# Designing a minibinder against a bacterial DUF1893 protein

The target is a bacterial protein containing DUF1893, a domain of unknown function, and the sequence used here may be only one domain of it.

Target sequence: MKDIEKAKDFLEKGNYSFVAVKDGHIIAASQEDGIKPLIKIIRENKSMLKESSIADKVIGKAAALLMLYAKAKEVHGYIMSETAMEVFNDKDFPYTYDEEVKYILNKTGDDMCPMEKVTMNISKPNKAYKALEEKIKESMSKK

The binder is a 64-residue miniprotein that starts out as: SFREKVKKMSAKELSDYLNEKADALIATKEPSKKQKDMIAYIMYERKKRGLMGFIMPKGSLLNV

A model of the two together, with the target as the first chain:
Amino acid sequence: MKDIEKAKDFLEKGNYSFVAVKDGHIIAASQEDGIKPLIKIIRENKSMLKESSIADKVIGKAAALLMLYAKAKEVHGYIMSETAMEVFNDKDFPYTYDEEVKYILNKTGDDMCPMEKVTMNISKPNKAYKALEEKIKESMSKK
Amino acid sequence: SFREKVKKMSAKELSDYLNEKADALIATKEPSKKQKDMIAYIMYERKKRGLMGFIMPKGSLLNV
Repeated sequence: MKDIEKAKDFLEKGNYSFVAVKDGHIIAASQEDGIKPLIKIIRENKSMLKESSIADKVIGKAAALLMLYAKAKEVHGYIMSETAMEVFNDKDFPYTYDEEVKYILNKTGDDMCPMEKVTMNISKPNKAYKALEEKIKESMSKK
Repeated sequence: SFREKVKKMSAKELSDYLNEKADALIATKEPSKKQKDMIAYIMYERKKRGLMGFIMPKGSLLNV
């Protein structure tokens, strides 16, 4: 079984939002929505996701830049934005998807997702990571 | 008990046990809630120890 197929199967059967597989092993999984699982993993160990196959329910530009920053091998998005595909295509990065959308909306559907807004004008993965960490820190301090 | 067994495992044993349970779940046509909760508990124990890569599932760990 290919790593990406294992990641998809485990995500679906386990009801996860994010699964990473490396060398046939599940190395990360989360039921938390959004880019926070990626940020948390990269913060703890930047190299953990290197060469991993990632299945994620929703991949926007922010997630795509983080997956490039983490140096993942390949990804599958059940929903993937055109903005994420542009990021992946620019780097000839291997991806697949089930459903394409123009961009990722916020929870109410009336505006762009805040994390997508953060990365809207960012093209470099390391700058995206820094900007997203800053945005998350701002949200935590306003609890 | 299952929880007591998991709490005594080393970091390597937890990783191996997680993947054993994940492989069984993938091979199951319709995985049970108990199978999913067992995996969630293993992930919870790894997270509690500061082991990387696993995020605690919402609300599912109380019944394992």

The site has two neighboring parts. In one, a target helix presents Lys6, Phe10 and Lys13 to the binder's second and third helices. In the other, a binder loop runs along the target strand from His25 to Ser30, beside a helical patch that includes Ile41, Glu44 and Met48.

All structures and effects described here come from a prediction model, and real binding may differ. Each variant makes one swap in the template, meaning the best design so far, and is compared with it.

## The second helix and target Phe10

Leu25→Phe makes a far poorer predicted binder. The binder's leucine rests against target Phe10 and Lys13, and with phenylalanine there the model finds no reliable docking. A rigid ring may not fit where the smaller leucine does.

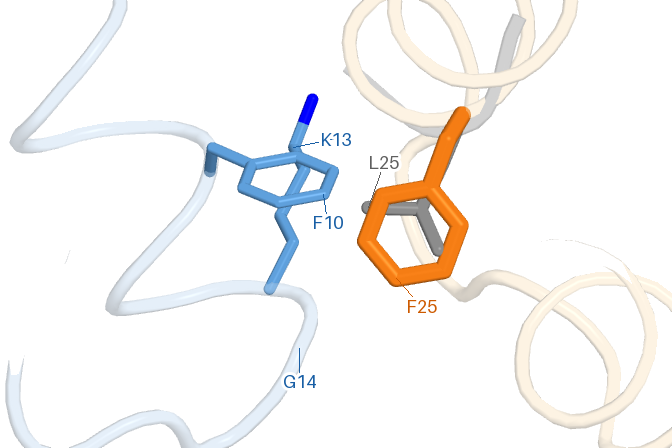
Leu25→Phe beside target Phe10, Lys13 and Gly14, with the old side chain in gray, the new one in orange and target residues in blue. Here and below, any dashes link polar atoms that lie close in one sampled model; a bond that most other predictions lack is treated as absent in the text.

Ala22→Gln is predicted to destabilize the complex severely. The alanine's methyl group lies against target Phe10, whereas the glutamine variant has no trustworthy placement. A long polar side chain probably suits this close, nonpolar contact badly.

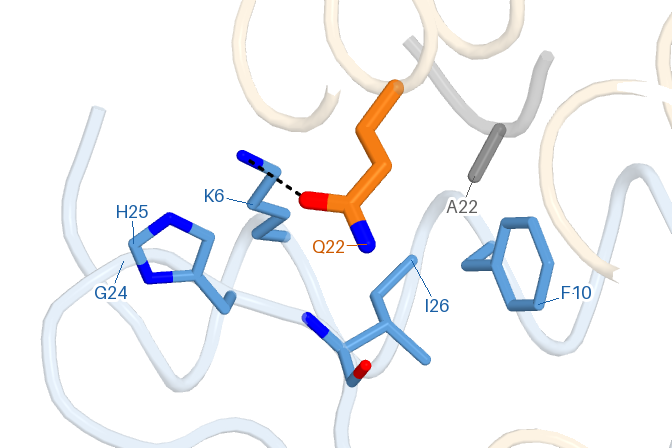
Ala22→Gln among target Lys6, Phe10, Gly24, His25 and Ile26.

Leu25→Tyr is greatly inferior by the score. Again the leucine's fit against target Phe10 and Lys13 gives way to an uncertain complex. Phenylalanine and tyrosine fare alike, which points to the ring they share rather than tyrosine's hydroxyl.

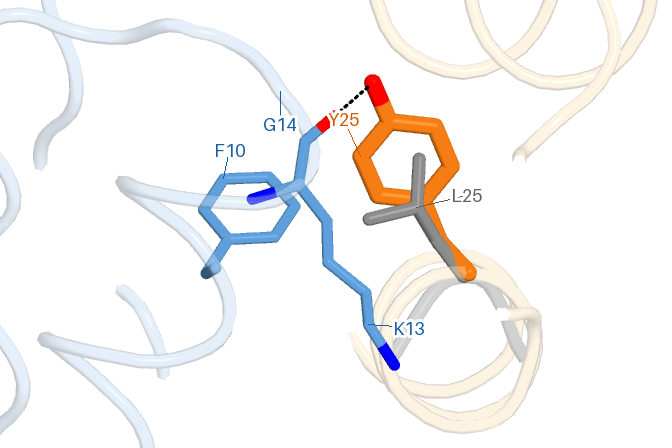
Leu25→Tyr next to target Phe10, Lys13 and Gly14.

## The loop and the helix on either side of the site

Phe54→Lys gives a poorer predicted binder. The phenylalanine lies on target Ile27 and Ala28, but lysine finds no lasting partner and the binder shifts. Binder Met43 loses target Tyr16, and binder Ile55 loses target Ser30 and Lys40. A flexible, charged chain seems unable to hold the loop in place as the ring does.

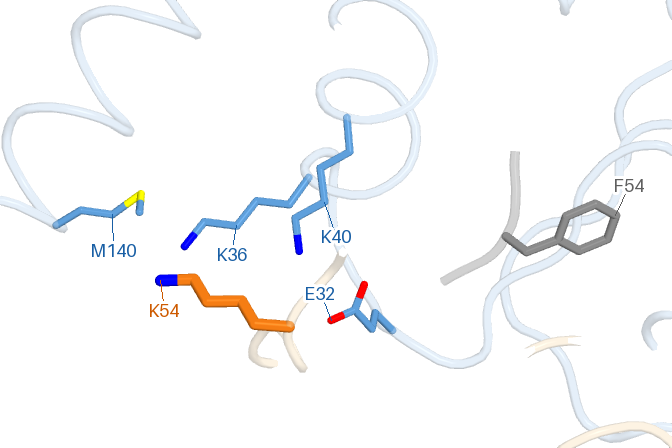
Phe54→Lys near target Glu32, Lys36, Lys40 and Met140, with the old binder overlaid on the new pose.

Ile26→Asn is predicted to be strongly destabilizing. The binder's isoleucine nestles among target Lys6, Asp9 and Phe10, while its backbone hydrogen-bonds to target Lys13. With asparagine, no convincing complex emerges. The backbone could in principle still make that bond, so the likelier cause is the loss of hydrophobic packing.

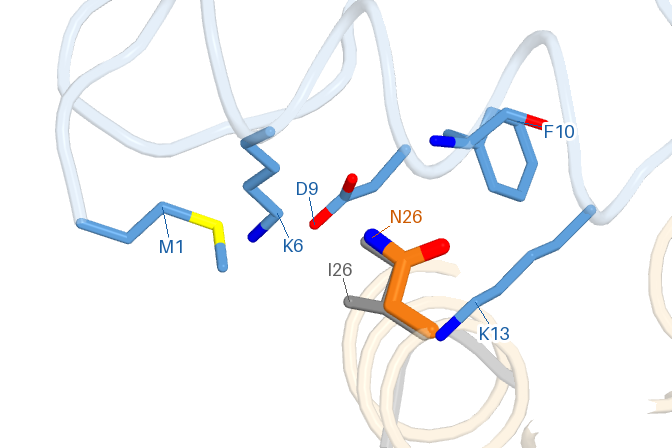
Ile26→Asn with target Met1, Lys6, Asp9, Phe10 and Lys13.

Met52→Lys is superior by the score and becomes the template. Methionine touches target Glu44, Asn45 and Met48. Lysine keeps only Glu44, and binder Met43 also lets go of target Ala29. A positive charge beside the glutamate may outweigh the lost packing, although no salt bridge is modelled.

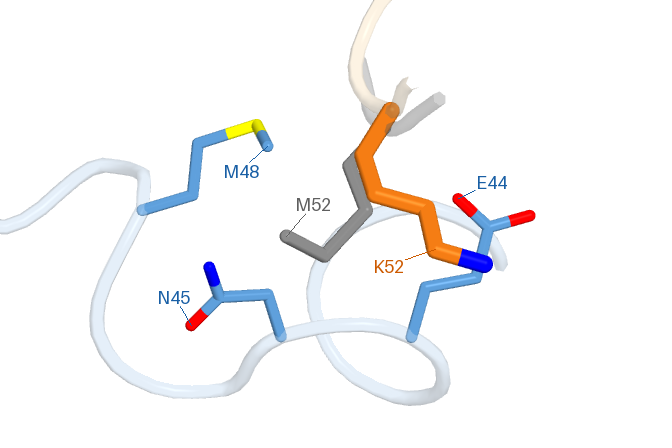
Met52→Lys beside target Glu44, Asn45 and Met48.

Leu25→Phe, now on the Lys52 template, is once more a much poorer predicted binder. Leucine still sits on target Phe10 and Lys13, and phenylalanine still leaves the docking unresolved. The change in the loop evidently does not compensate for a ring here.

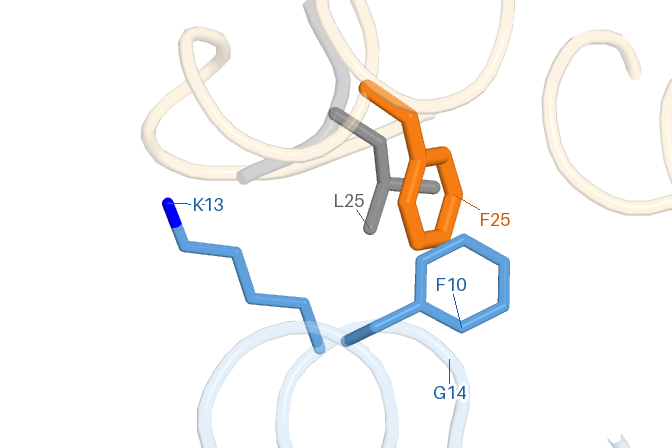
Leu25→Phe on the Lys52 template, with target Phe10, Lys13 and Gly14.

## The loop along the target strand, and the tail

Gly53→Pro is far inferior by the score. Glycine forms a main-chain hydrogen bond with target Ala29, while proline gives that up and leans on target Ile41 and Met48. Binder Met43 regains target Ala29, but binder Phe54 loses it. Proline has no amide hydrogen and restricts the backbone, so it probably cannot follow the strand as glycine does.

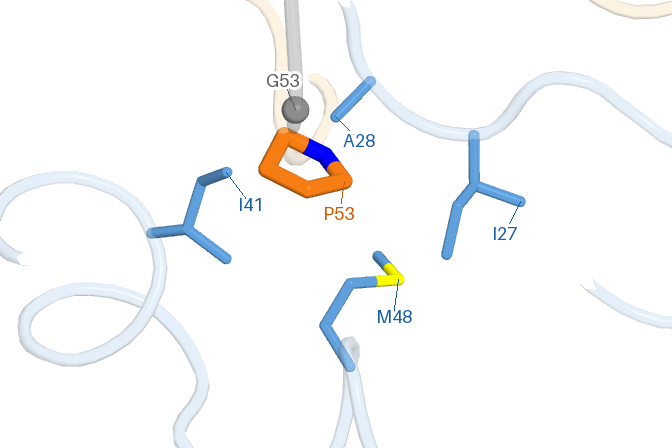
Gly53→Pro near target Ile27, Ala28, Ile41 and Met48.

Leu62→Lys is predicted to stabilize the complex and is carried forward alongside Lys52. Neither side chain makes a persistent contact with the target from this position in the binder's tail. Binder Ile55 does gain a main-chain hydrogen bond with target Gln31, but the contacts do not explain how the swap brings that about.

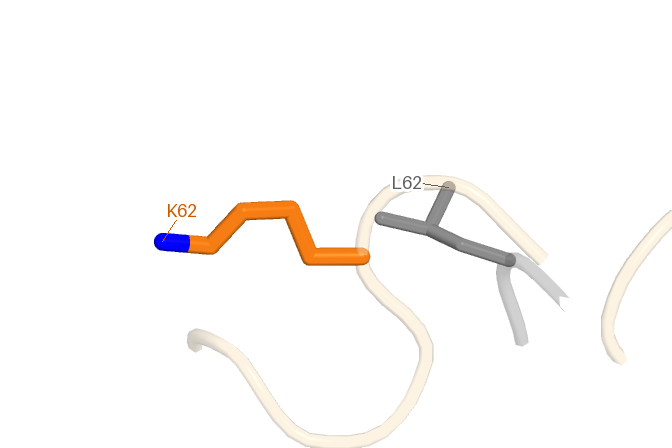
Leu62→Lys, with the old binder overlaid on the new pose and no target residue close enough to show.

Gly53→Ser yields a far poorer predicted binder. Serine loses the glycine's bond to target Ala29 and only grazes target Ile27 and Met48.

The surrounding contacts rearrange too. Binder Phe54 now pairs its backbone with target Ala29, binder Met56 reaches target Ser30, and binder Lys36 meets target Gly14. Meanwhile, binder Asn19 and Phe54 stop packing against target Ile26, and binder Lys52 leaves target Glu44. Since serine keeps its amide hydrogen, the problem it shares with proline may be having a side chain at all.

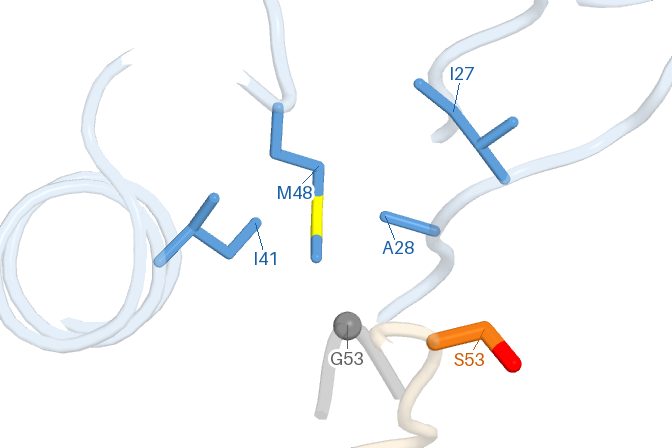
Gly53→Ser among target Ile27, Ala28, Ile41 and Met48.

## Around target Lys6, Lys13 and Tyr16

Asp23→Trp is predicted to destabilize the complex greatly. The aspartate forms a salt bridge with target Lys6, and the tryptophan variant cannot be placed with confidence. The swap removes a complementary charge and adds considerable bulk, either of which could be responsible.

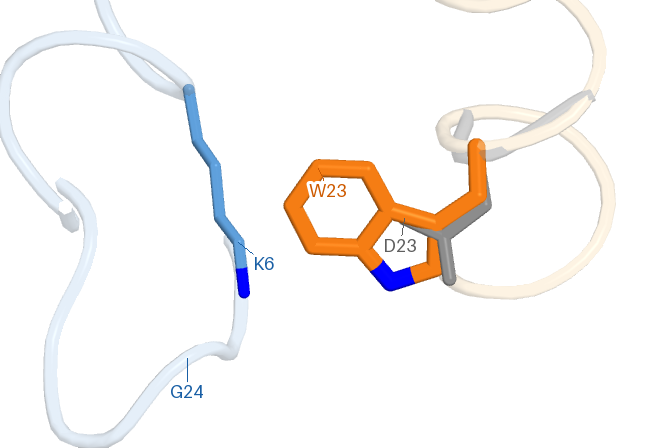
Asp23→Trp beside target Lys6 and Gly24.

Thr28→Gln is about level by the score, so the template keeps threonine. Both binder residues hydrogen-bond to target Lys13 through their backbone, which probably explains why the side chain makes little difference.

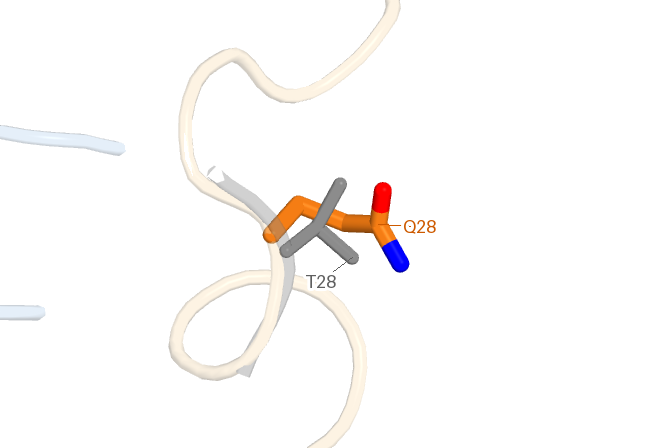
Thr28→Gln, with no target residue near enough to be drawn.

Met43→Arg is a much poorer predicted binder. From the binder's third helix, methionine reaches target Phe10 and Tyr16. With arginine, the model settles on no dependable arrangement. Placing a charged group against this aromatic patch likely costs more than the long side chain can recover in packing.

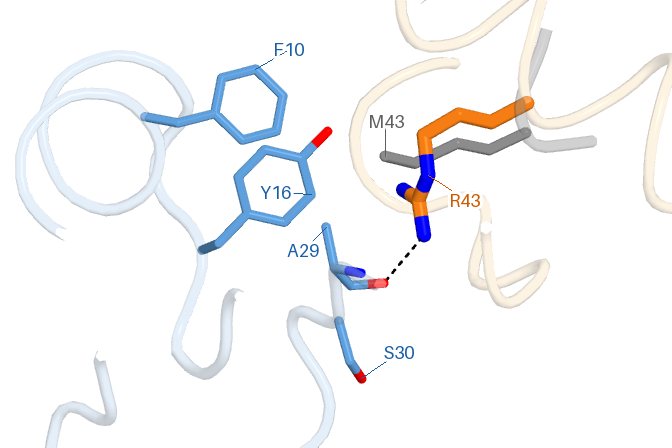
Met43→Arg with target Phe10, Tyr16, Ala29 and Ser30.

Asp23→Tyr is inferior by the score, and by a wide margin. The salt bridge to target Lys6 is gone, and no credible docking remains. Both replacements tried here are large and uncharged, so they cannot separate the value of the charge from that of a compact side chain.

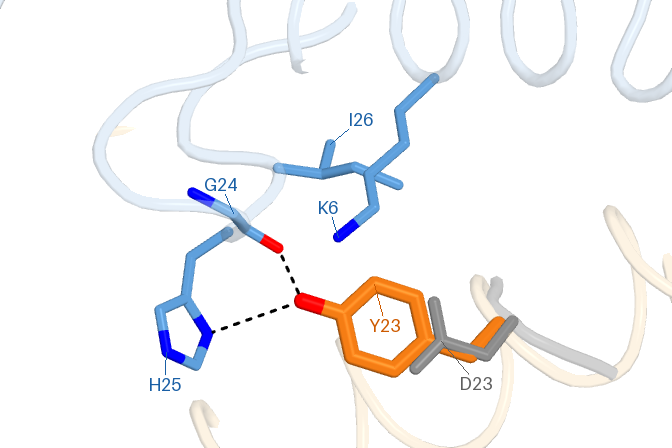
Asp23→Tyr near target Lys6, Gly24, His25 and Ile26.

## The loop's hydrophobic contacts

Phe54→Tyr is predicted to destabilize the complex sharply. In the current template, phenylalanine covers the target strand from Ile26 to Ala29, whereas tyrosine moves over to target Ile41. The main-chain bonds from binder Gly53 to target Ala29 and from binder Ile55 to target Gln31 disappear, as does binder Asn19's packing on target Ile26. Together with the lysine variant, this suggests that the position tolerates a polar tip poorly.

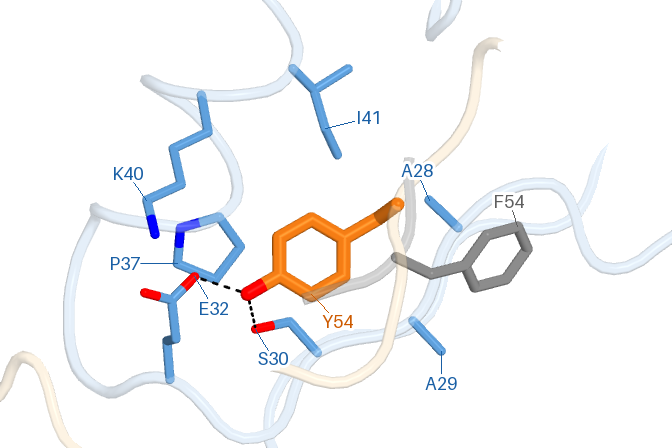
Phe54→Tyr among target Ala28, Ala29, Ser30, Pro37, Lys40 and Ile41.

Leu51→Phe makes a better predicted binder and joins Lys52 and Lys62 in the template. Leucine has no consistent contact with the target, but the phenylalanine ring reaches target Ile27 and Met48. Binder Phe54 gives up target Ile26 and Ile27, and binder Asn19 stops packing on target Ile26. Covering the nonpolar patch with the new ring appears to be worth that trade.

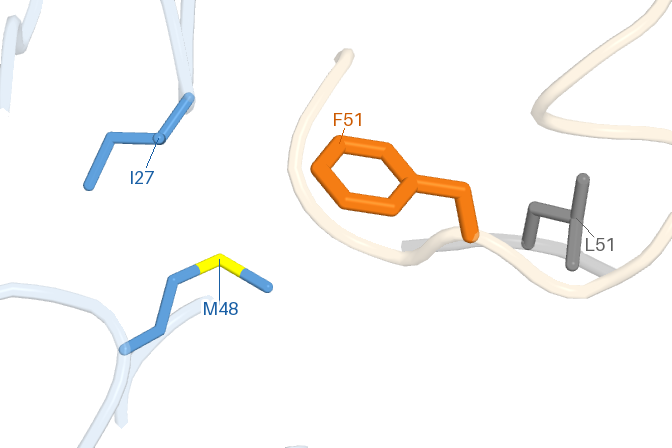
Leu51→Phe beside target Ile27 and Met48.

## Near target Lys13, then back to the strand

Leu25→Val leaves predicted binding essentially unchanged, and leucine stays. Valine keeps the contact with target Lys13 but no longer reaches target Phe10, while binder Asn19 gains a hydrogen bond to target Lys6. This fits the idea that position 25 accepts a smaller aliphatic side chain but lacks room for an aromatic one.

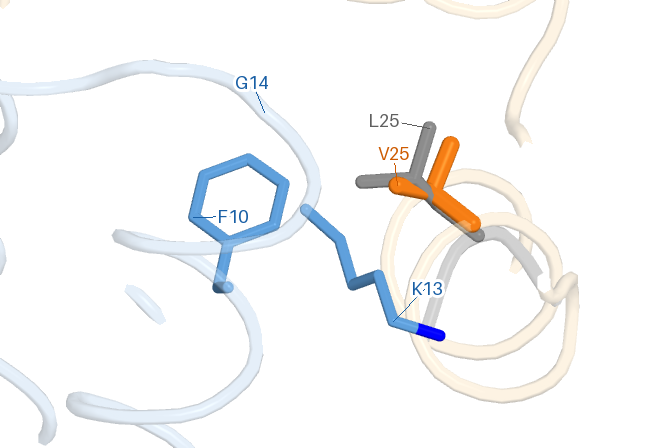
Leu25→Val with target Phe10, Lys13 and Gly14.

Lys36→Arg is roughly equal by the score and is not adopted. The binder's lysine only brushes target Lys13. Arginine hydrogen-bonds to that residue's backbone and rests against target Gly14, so extra contacts do not always bring a predicted gain.

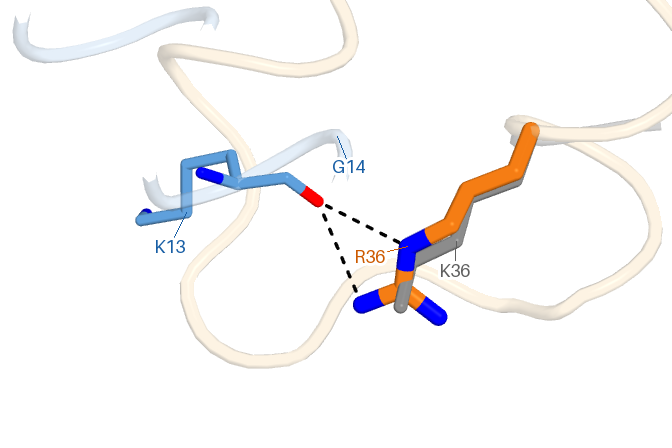
Lys36→Arg next to target Lys13 and Gly14.

Gly53→Pro, this time on the Phe51 template, is again a far poorer predicted binder. Glycine's bond to target Ala29 is lost, and proline makes no stable contact in its place. Binder Ile55 loses its main-chain bonds to target Ala29 and Gln31, and binder Phe51 comes off target Ile27, although binder Met43 picks up target Ala29. The loop's pairing with the strand seems to depend on the glycine.

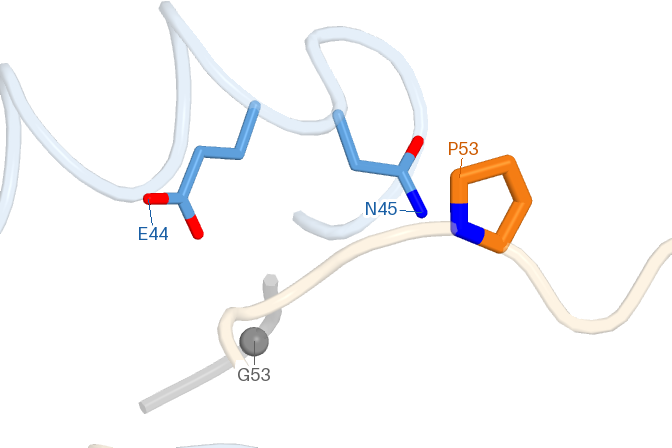
Gly53→Pro near target Glu44 and Asn45, with the old binder overlaid on the new pose.

## The complete interface

The best design overall combines Leu51→Phe, Met52→Lys and Leu62→Lys. It is a far better predicted binder than the starting design, and its interface is modelled with confidence.

Final sequence: SFREKVKKMSAKELSDYLNEKADALIATKEPSKKQKDMIAYIMYERKKRGFKGFIMPKGSLKNV

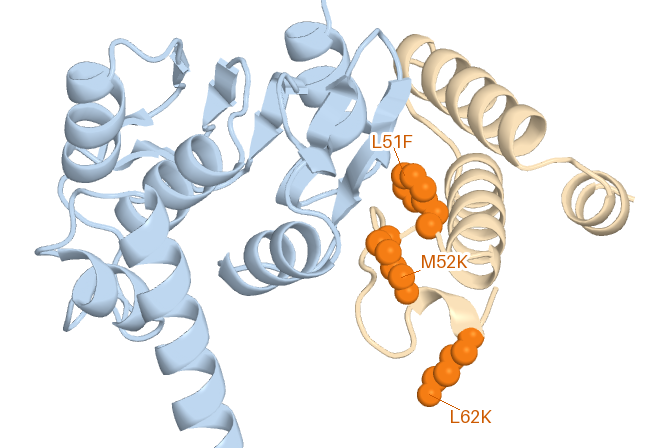
The whole final complex, with the target in pale blue, the binder in pale orange and the side chains that differ from the start as orange spheres.

## What this target wants from a binder

Around target Phe10, the predictions favor a close, nonpolar fit from the binder: small Ala22, leucine or valine at position 25, and hydrophobic Ile26 and Met43. They also favor keeping binder Asp23 opposite target Lys6. Binder positions 28 and 36 are more forgiving, at least of the swaps tried.

Along the target strand, they favor binder Gly53 and Phe54, with the backbones of Gly53 and Ile55 paired to target Ala29 and that of Ile55 also to target Gln31. Beside these, the preferred binder residues are an aromatic Phe51 over target Ile27 and Met48, and a positive Lys52 near target Glu44. Lysine is also favored over leucine at binder position 62, for reasons that remain unclear.

On the binder, the predictions argue against aromatic rings at positions 23 and 25, polar or charged replacements at 22, 26, 43 and 54, and giving up the glycine at 53.